# Shaping a minibinder against the chaperone CesT

This site on CesT, a type III secretion chaperone from Photobacterium, posed a mixed chemical problem. An exposed strand offered backbone hydrogen bonds, while the surface around it interleaved small polar residues with prolines, charges and hydrophobic side chains. An 88-residue minibinder had to cover the nonpolar parts without leaving buried polar groups unpaired.

Target sequence: MNKEAWQKALAEVTGSPLGFDENDVASINHPSLSLTVNFYYRPDGVVLYSQVGRVNHDQQLRELLAANCMWQQTNGATLSVFEGNQVLLAYLFTAEQALQWAHQYNQFLQAAAFWAEKLISPDETALDETASDETVSAFADLTPSAIASASFV

Starting binder: GERLVREFRLVYRDEKGRRYDFIQEVYRLEGGYRVRLKPDDPNASAFGNFTFYFLDDFDQDKELKTDEAFEAFFRKEALRFLRQRFAR

Predicted complex (target, then binder):
Amino acid sequence: MNKEAWQKALAEVTGSPLGFDENDVASINHPSLSLTVNFYYRPDGVVLYSQVGRVNHDQQLRELLAANCMWQQTNGATLSVFEGNQVLLAYLFTAEQALQWAHQYNQFLQAAAFWAEKLISPDETALDETASDETVSAFADLTPSAIASASFV
Amino acid sequence: GERLVREFRLVYRDEKGRRYDFIQEVYRLEGGYRVRLKPDDPNASAFGNFTFYFLDDFDQDKELKTDEAFEAFFRKEALRFLRQRFAR
Repeated sequence: MNKEAWQKALAEVTGSPLGFDENDVASINHPSLSLTVNFYYRPDGVVLYSQVGRVNHDQQLRELLAANCMWQQTNGATLSVFEGNQVLLAYLFTAEQALQWAHQYNQFLQAAAFWAEKLISPDETALDETASDETVSAFADLTPSAIASASFV
Repeated sequence: GERLVREFRLVYRDEKGRRYDFIQEVYRLEGGYRVRLKPDDPNASAFGNFTFYFLDDFDQDKELKTDEAFEAFFRKEALRFLRQRFAR
């Protein structure tokens, strides 16, 4: 299934126009959910991914691992940590699963919105702009190459 | 298909206060919007152009009532996209 066919099918599934850029990424904002969903085109399918928050305390890592356990709190998607503290939710769409894409997209949005809400923490206010900028210095880019190294599970 | 409806400057500041200047182009499409962010300084040029789309799932009569509200809404959406794209 080629890139143009993916664009058309995903536009129908999401209800939004979309187009892959020169990095094979398309992005849709959902203003009502305060969420961006990215679509990374690959030979084996399209990876949906969204940055849903940050880990600010190591104990949150255990919570993420528990949520991934048999996908019980991710609706089939996978949570991961990228560049030390960024939390990504990711799911692979394959052409063979076309009948499930609309359902799985909605499940992905629900899981992403839930985790974005859950990962908001008041404790981050004390650490925001002055203390931990070394881990998020320039070029913390979620481009396909950077995501591929972080989102492989 | 698409029609350019607004163009304005966007300033993004990351968590370290580093400044990136973009020109934001807003295109109206059937069923949504397309936004293009074109770099307008050397720091932003390292990333190239960005494009994203979004649904008409917001109260357009409220958010797009005036030119000021229009720009504020699209700036907010572009900044959220950039923060999630740059993880900042």

All structures and effects here came from computational prediction, not measurement. Each candidate was made from, and compared with, the best design so far, called the template; substitutions always refer to the binder.

## Candidate 1: F52W and R85Y

The F52W, R85Y variant was one to drop, with far worse predicted binding. Binder Phe52 had rested on target Ser27 and Asn29, and binder Arg85 had formed salt bridges with target Asp21 and Asp141. The variant could not be placed reliably, so the larger ring, the lost charge or both may have been responsible.

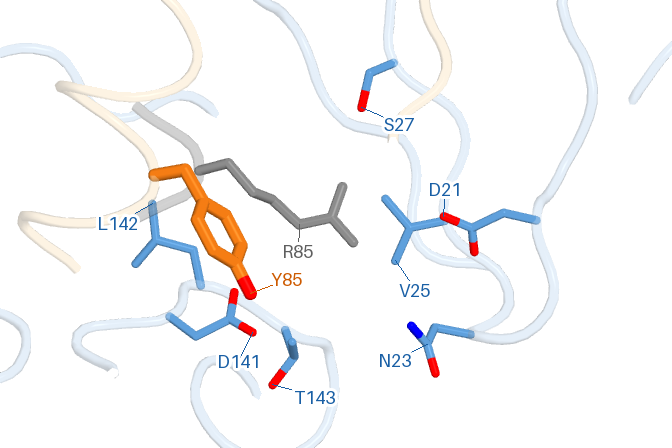
R85Y laid onto the earlier pose, with the old side chain gray, the new one orange, and target residues including Asp21 and Asp141 blue. Each close-up shows one of several predicted models, with close polar atoms joined by dashes; the discussion ignores those that don't recur across predictions.

## Candidate 2: K16D

The binder was altered by K16D, and its predicted grip stayed about the same. Neither side chain at this loop position touched the target steadily, which may explain why reversing the charge mattered little. Binder Asp57 lost its hydrogen bond to target Ser32, and the substitution was not kept.

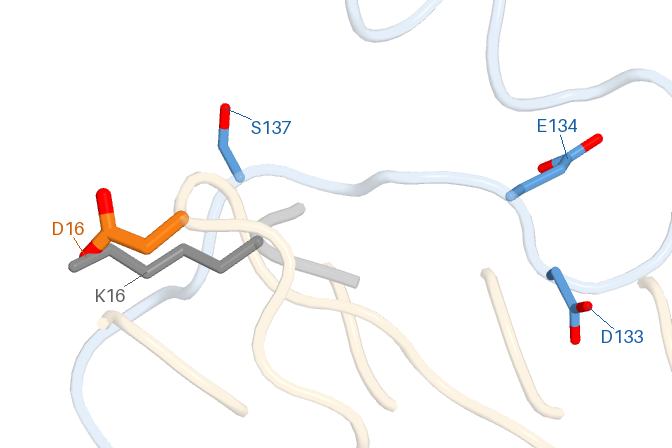
K16D with target Asp133, Glu134 and Ser137.

## Candidate 3: K16E and R80K

Versus the template, K16E with R80K was predicted to bind worse. Position 16 again made no steady contact. In the binder's third helix, Arg80 had lain against target Ser34 and Leu35, whereas lysine found no lasting partner. The pose shifted, and binder Glu77 lost its hydrogen bonding to target Asn29. I suspected the missing guanidinium group, though R80K was never tested alone.

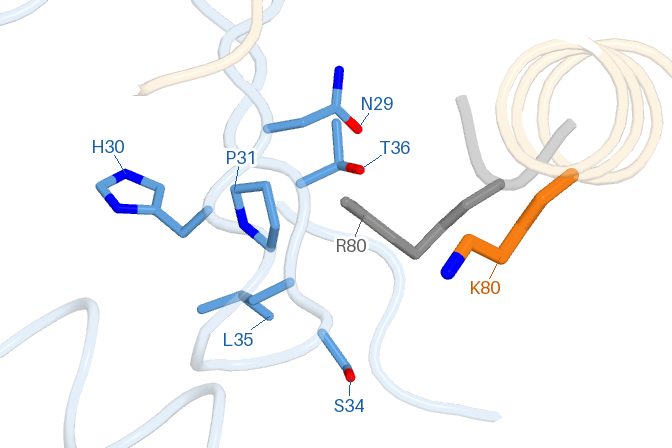
R80K with target Asn29, Ser34 and Leu35.

## Candidate 4: F54H and E77N

With F54H and E77N in place, the binder was expected to bind far worse. Its Phe54, on the fourth strand, had covered target Asn29 and Pro31, while its Glu77, on the third helix, had hydrogen-bonded to that asparagine. No dependable pose emerged, leaving the more polar ring and the shorter, neutral amide both under suspicion.

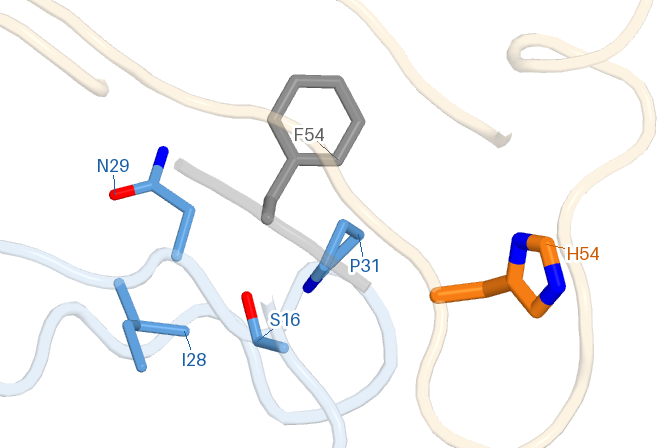
F54H laid onto the earlier pose, with target Ile28, Asn29 and Pro31.

## Candidate 5: F54S and E77Q

As I read it, F54S with E77Q was a large loss for predicted binding. Glutamine preserved the reach of glutamate without its charge, while serine removed the ring that had covered target Asn29 and Pro31. Again the complex had no trustworthy arrangement, and the effects could not be separated.

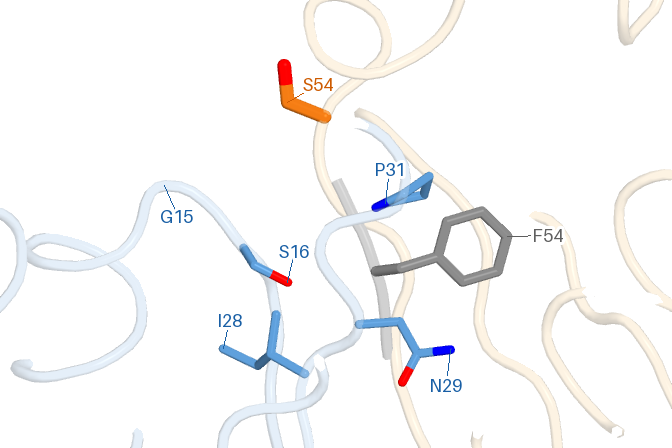
F54S laid onto the earlier pose, with target Ser16, Asn29 and Pro31.

## Candidate 6: F52Y and F73Y

The F52Y, F73Y variant was set aside, as it was predicted to bind worse. On the binder's fourth strand, Tyr52 kept target Ser27 but lost Asn29; on its third helix, Tyr73 only grazed target Pro31, where phenylalanine had packed. The added hydroxyls may have fitted poorly, and new contacts from binder Leu55 did not compensate.

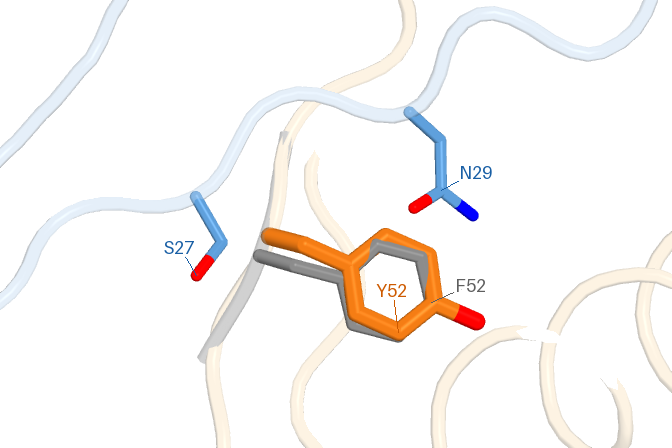
F52Y with target Ser27 and Asn29.

## Candidate 7: E30A and Q84R

The binder was altered by E30A and Q84R, which loosened its modelled grip. Loop position 30 had no steady partner before or after, and binder Arg84, in the third helix, leaned on target Gln51 as glutamine had. Contacts were even gained elsewhere, so the contact pattern did not explain the decline.

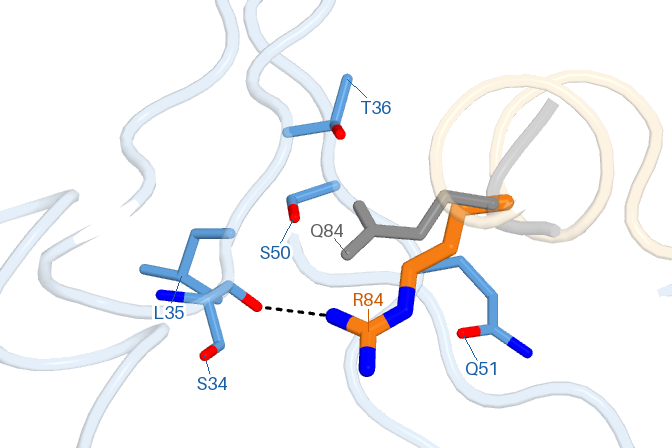
Q84R with target Thr36, Ser50 and Gln51.

## Candidate 8: A87L

Versus the template, A87L was predicted to bind better. In the binder's tail, alanine had touched target Gln86 and made a backbone hydrogen bond with target Ala140. Leucine instead settled against target Gln51, Phe82 and Leu88, probably burying hydrophobic surface beyond a methyl group's reach. Binder Gln84 and Arg85 also picked up target Asn38. A87L entered the template.

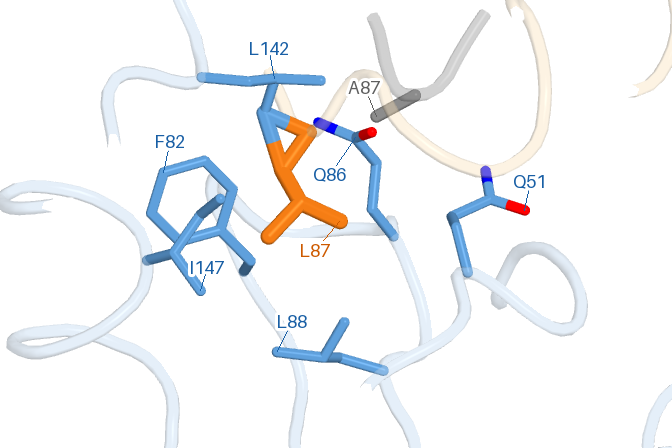
A87L with target Gln51, Phe82 and Leu88, the old binder laid onto the new pose.

## Candidate 9: E77Q

With E77Q in place, predicted binding was far worse. Binder Glu77 had hydrogen-bonded to target Asn29 and lain against Pro31, but the glutamine variant had no reliable placement. Since this time the substitution stood alone and hardly changed size, I inferred that the carboxylate itself mattered.

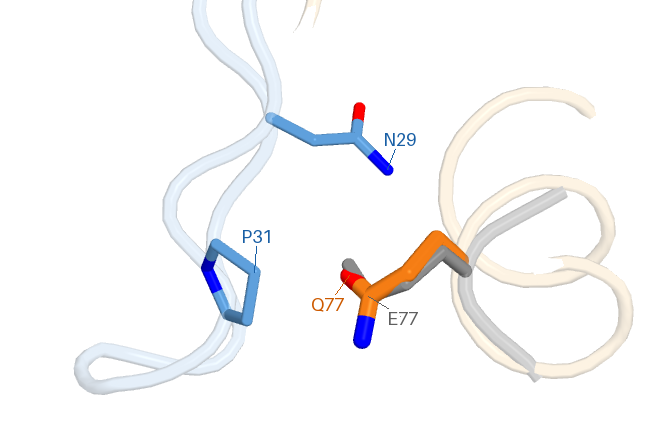
E77Q laid onto the earlier pose, with target Asn29 and Pro31.

## Candidate 10: F54N

To my eye, F54N was a loss for modelled binding. The ring had rested on target Asn29, whereas asparagine merely brushed target Thr14, Gly15 and Ser16. The binder moved, and its Tyr53 lost backbone pairing with target Ser27, suggesting that the ring had helped hold the strands together.

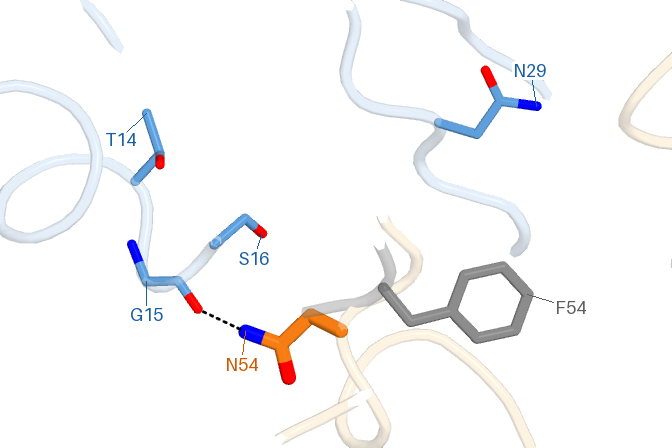
F54N with target Thr14, Gly15, Ser16 and Asn29.

## Candidate 11: F81Y and R85I

The F81Y, R85I variant was dropped, its predicted binding far worse. In the binder's third helix, Tyr81 still met target Ser27. In its tail, Ile85 gave up arginine's salt bridge to target Asp21 and its packing against Val25 and Asn38, and the pose shifted. That was the more visible damage, although the tyrosine may have contributed.

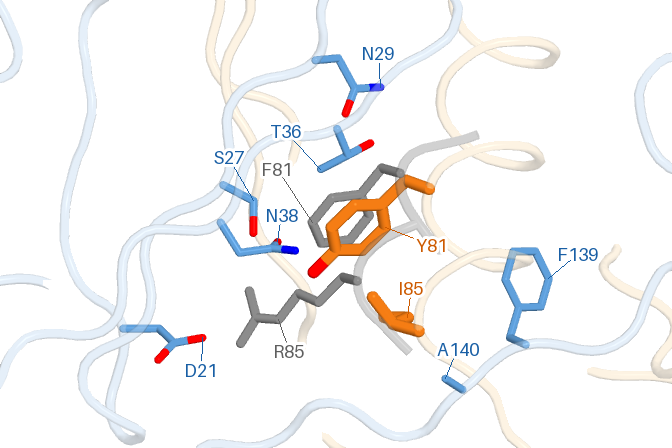
R85I and F81Y with target Asp21, Ser27 and Asn38.

## Candidate 12: R85V

The binder was altered by R85V alone, and its computed grip loosened. Valine made no steady contact, the pose moved, and binder Gln84 lost its backbone hydrogen bond to target Asn38. A short hydrocarbon apparently could not replace a long cation reaching target Asp21.

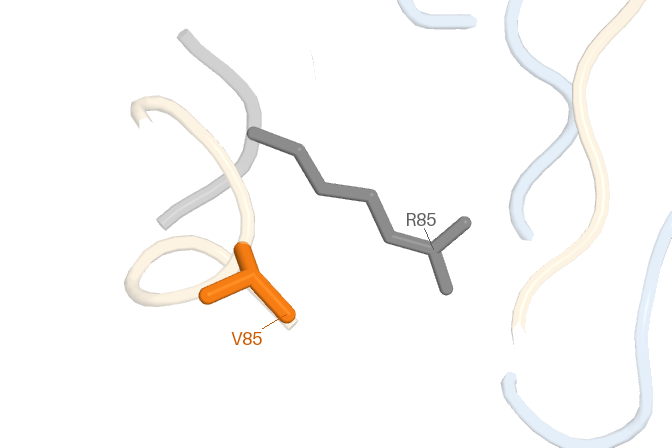
R85V, the old binder laid onto the new pose, with no target residue near enough to draw.

## Candidate 13: E15M and F81L

Versus the template, E15M with F81L was predicted to bind far worse. Binder loop residue 15 traded a salt bridge with target Arg54 for a glancing touch on Asp133. Binder Leu81 met target Asn29 and Thr36 instead of Ser27, and the pose shifted. The missing charge, the missing ring or both could have been to blame.

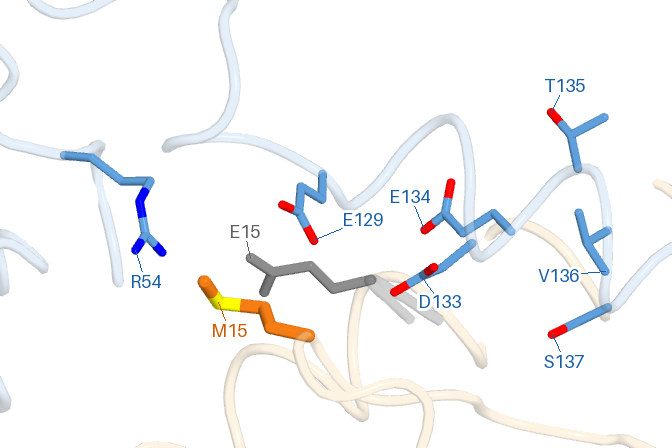
E15M with target Arg54, Asp133 and Val136.

## Candidate 14: L55I and F86P

With L55I and F86P in place, the binder was expected to bind better. Its Ile55, just past the fourth strand, kept target Ser16, Ile28 and His30 but released Gly15. Binder Phe86 had only skimmed target Gln51 and Gln86; in a shifted pose, proline nestled against target Tyr49, Gln51, Phe82 and Leu88, while binder Leu87 lost steady contact. Proline's compact, rigid ring may have suited that patch, but neither substitution was isolated. Both joined the template.

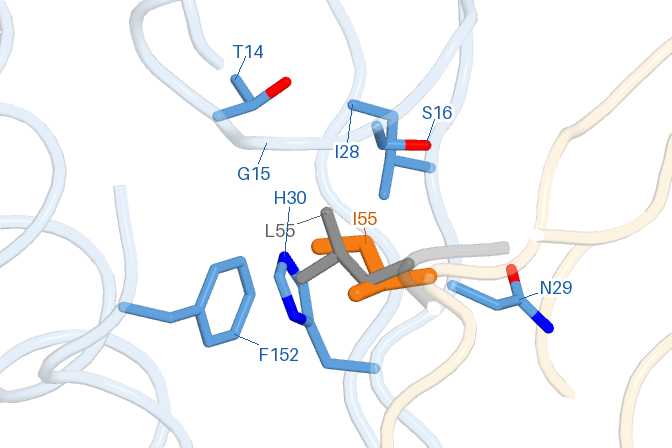
L55I with target Ser16, Ile28 and His30.

## Candidate 15: L79F and L87G

As I saw it, L79F with L87G was a loss for predicted binding. Position 79, in the binder's third helix, touched target Ala131 either way. Binder Gly87 gained a backbone hydrogen bond to target Gln86, but the pose moved and binder Gln84 lost its hydrogen bonds to target Asn38, Ser50 and Gln51. Glycine may have slackened the tail, though the bulkier phenylalanine could also have mattered.

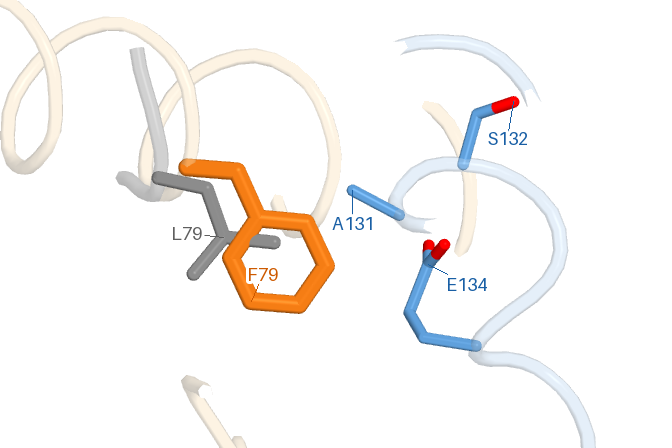
L79F with target Ala131, Ser132 and Glu134.

## Candidate 16: E30D and F50M

The E30D, F50M variant was a keeper, predicted to bind better. Binder position 30 lost a faint touch on target Pro17, while Met50, on the binder's fourth strand, grazed target Asp21 and Asn23 where phenylalanine had no steady partner. As the pose shifted, binder Phe47 and Arg85 gained hydrogen bonds to target Asn23 and Ser27, respectively. The direct contacts explained little, so the pair's benefit may have been indirect.

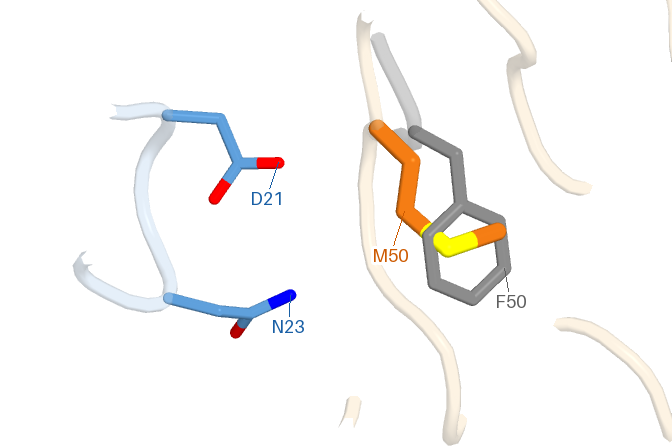
F50M with target Asp21 and Asn23.

## The resulting design

Candidate 16 was the best overall, carrying E30D, F50M, L55I, F86P and A87L. It had a confidently modelled interface and was predicted to bind far better than the starting design.

Final binder: GERLVREFRLVYRDEKGRRYDFIQEVYRLDGGYRVRLKPDDPNASAFGNMTFYFIDDFDQDKELKTDEAFEAFFRKEALRFLRQRPLR

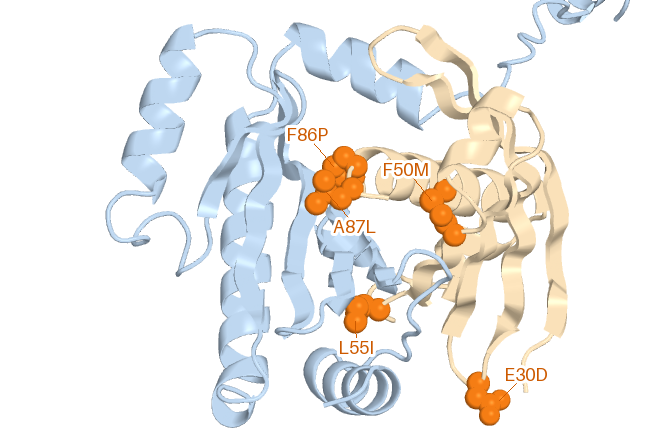
The whole final complex, with the target pale blue, the binder pale orange and the side chains that differ from the start as orange spheres.

## What this target wanted from a binder

The predictions favored a binder strand paired with target Ser27 and Asn29 through the backbones of binder Tyr53 and Ile55. Around it they favored phenylalanine at binder position 54 and glutamate at 77, both against target Asn29 and Pro31, and arginine at 85 reaching target Asp21. Single substitutions supported each of these side chains, arguing against a small polar residue at 54, a neutral amide at 77 or a short hydrophobe at 85.

In the binder's tail, the models favored nonpolar Pro86 and Leu87, both of which ended up against target Tyr49, Phe82 and Leu88, with binder Gln84 hydrogen-bonding nearby. Paired substitutions gave less certain grounds for keeping binder Glu15 opposite target Arg54, retaining binder Arg80 and Gln84, leaving the phenylalanines at 52, 73 and 81 unchanged, and avoiding glycine at 87.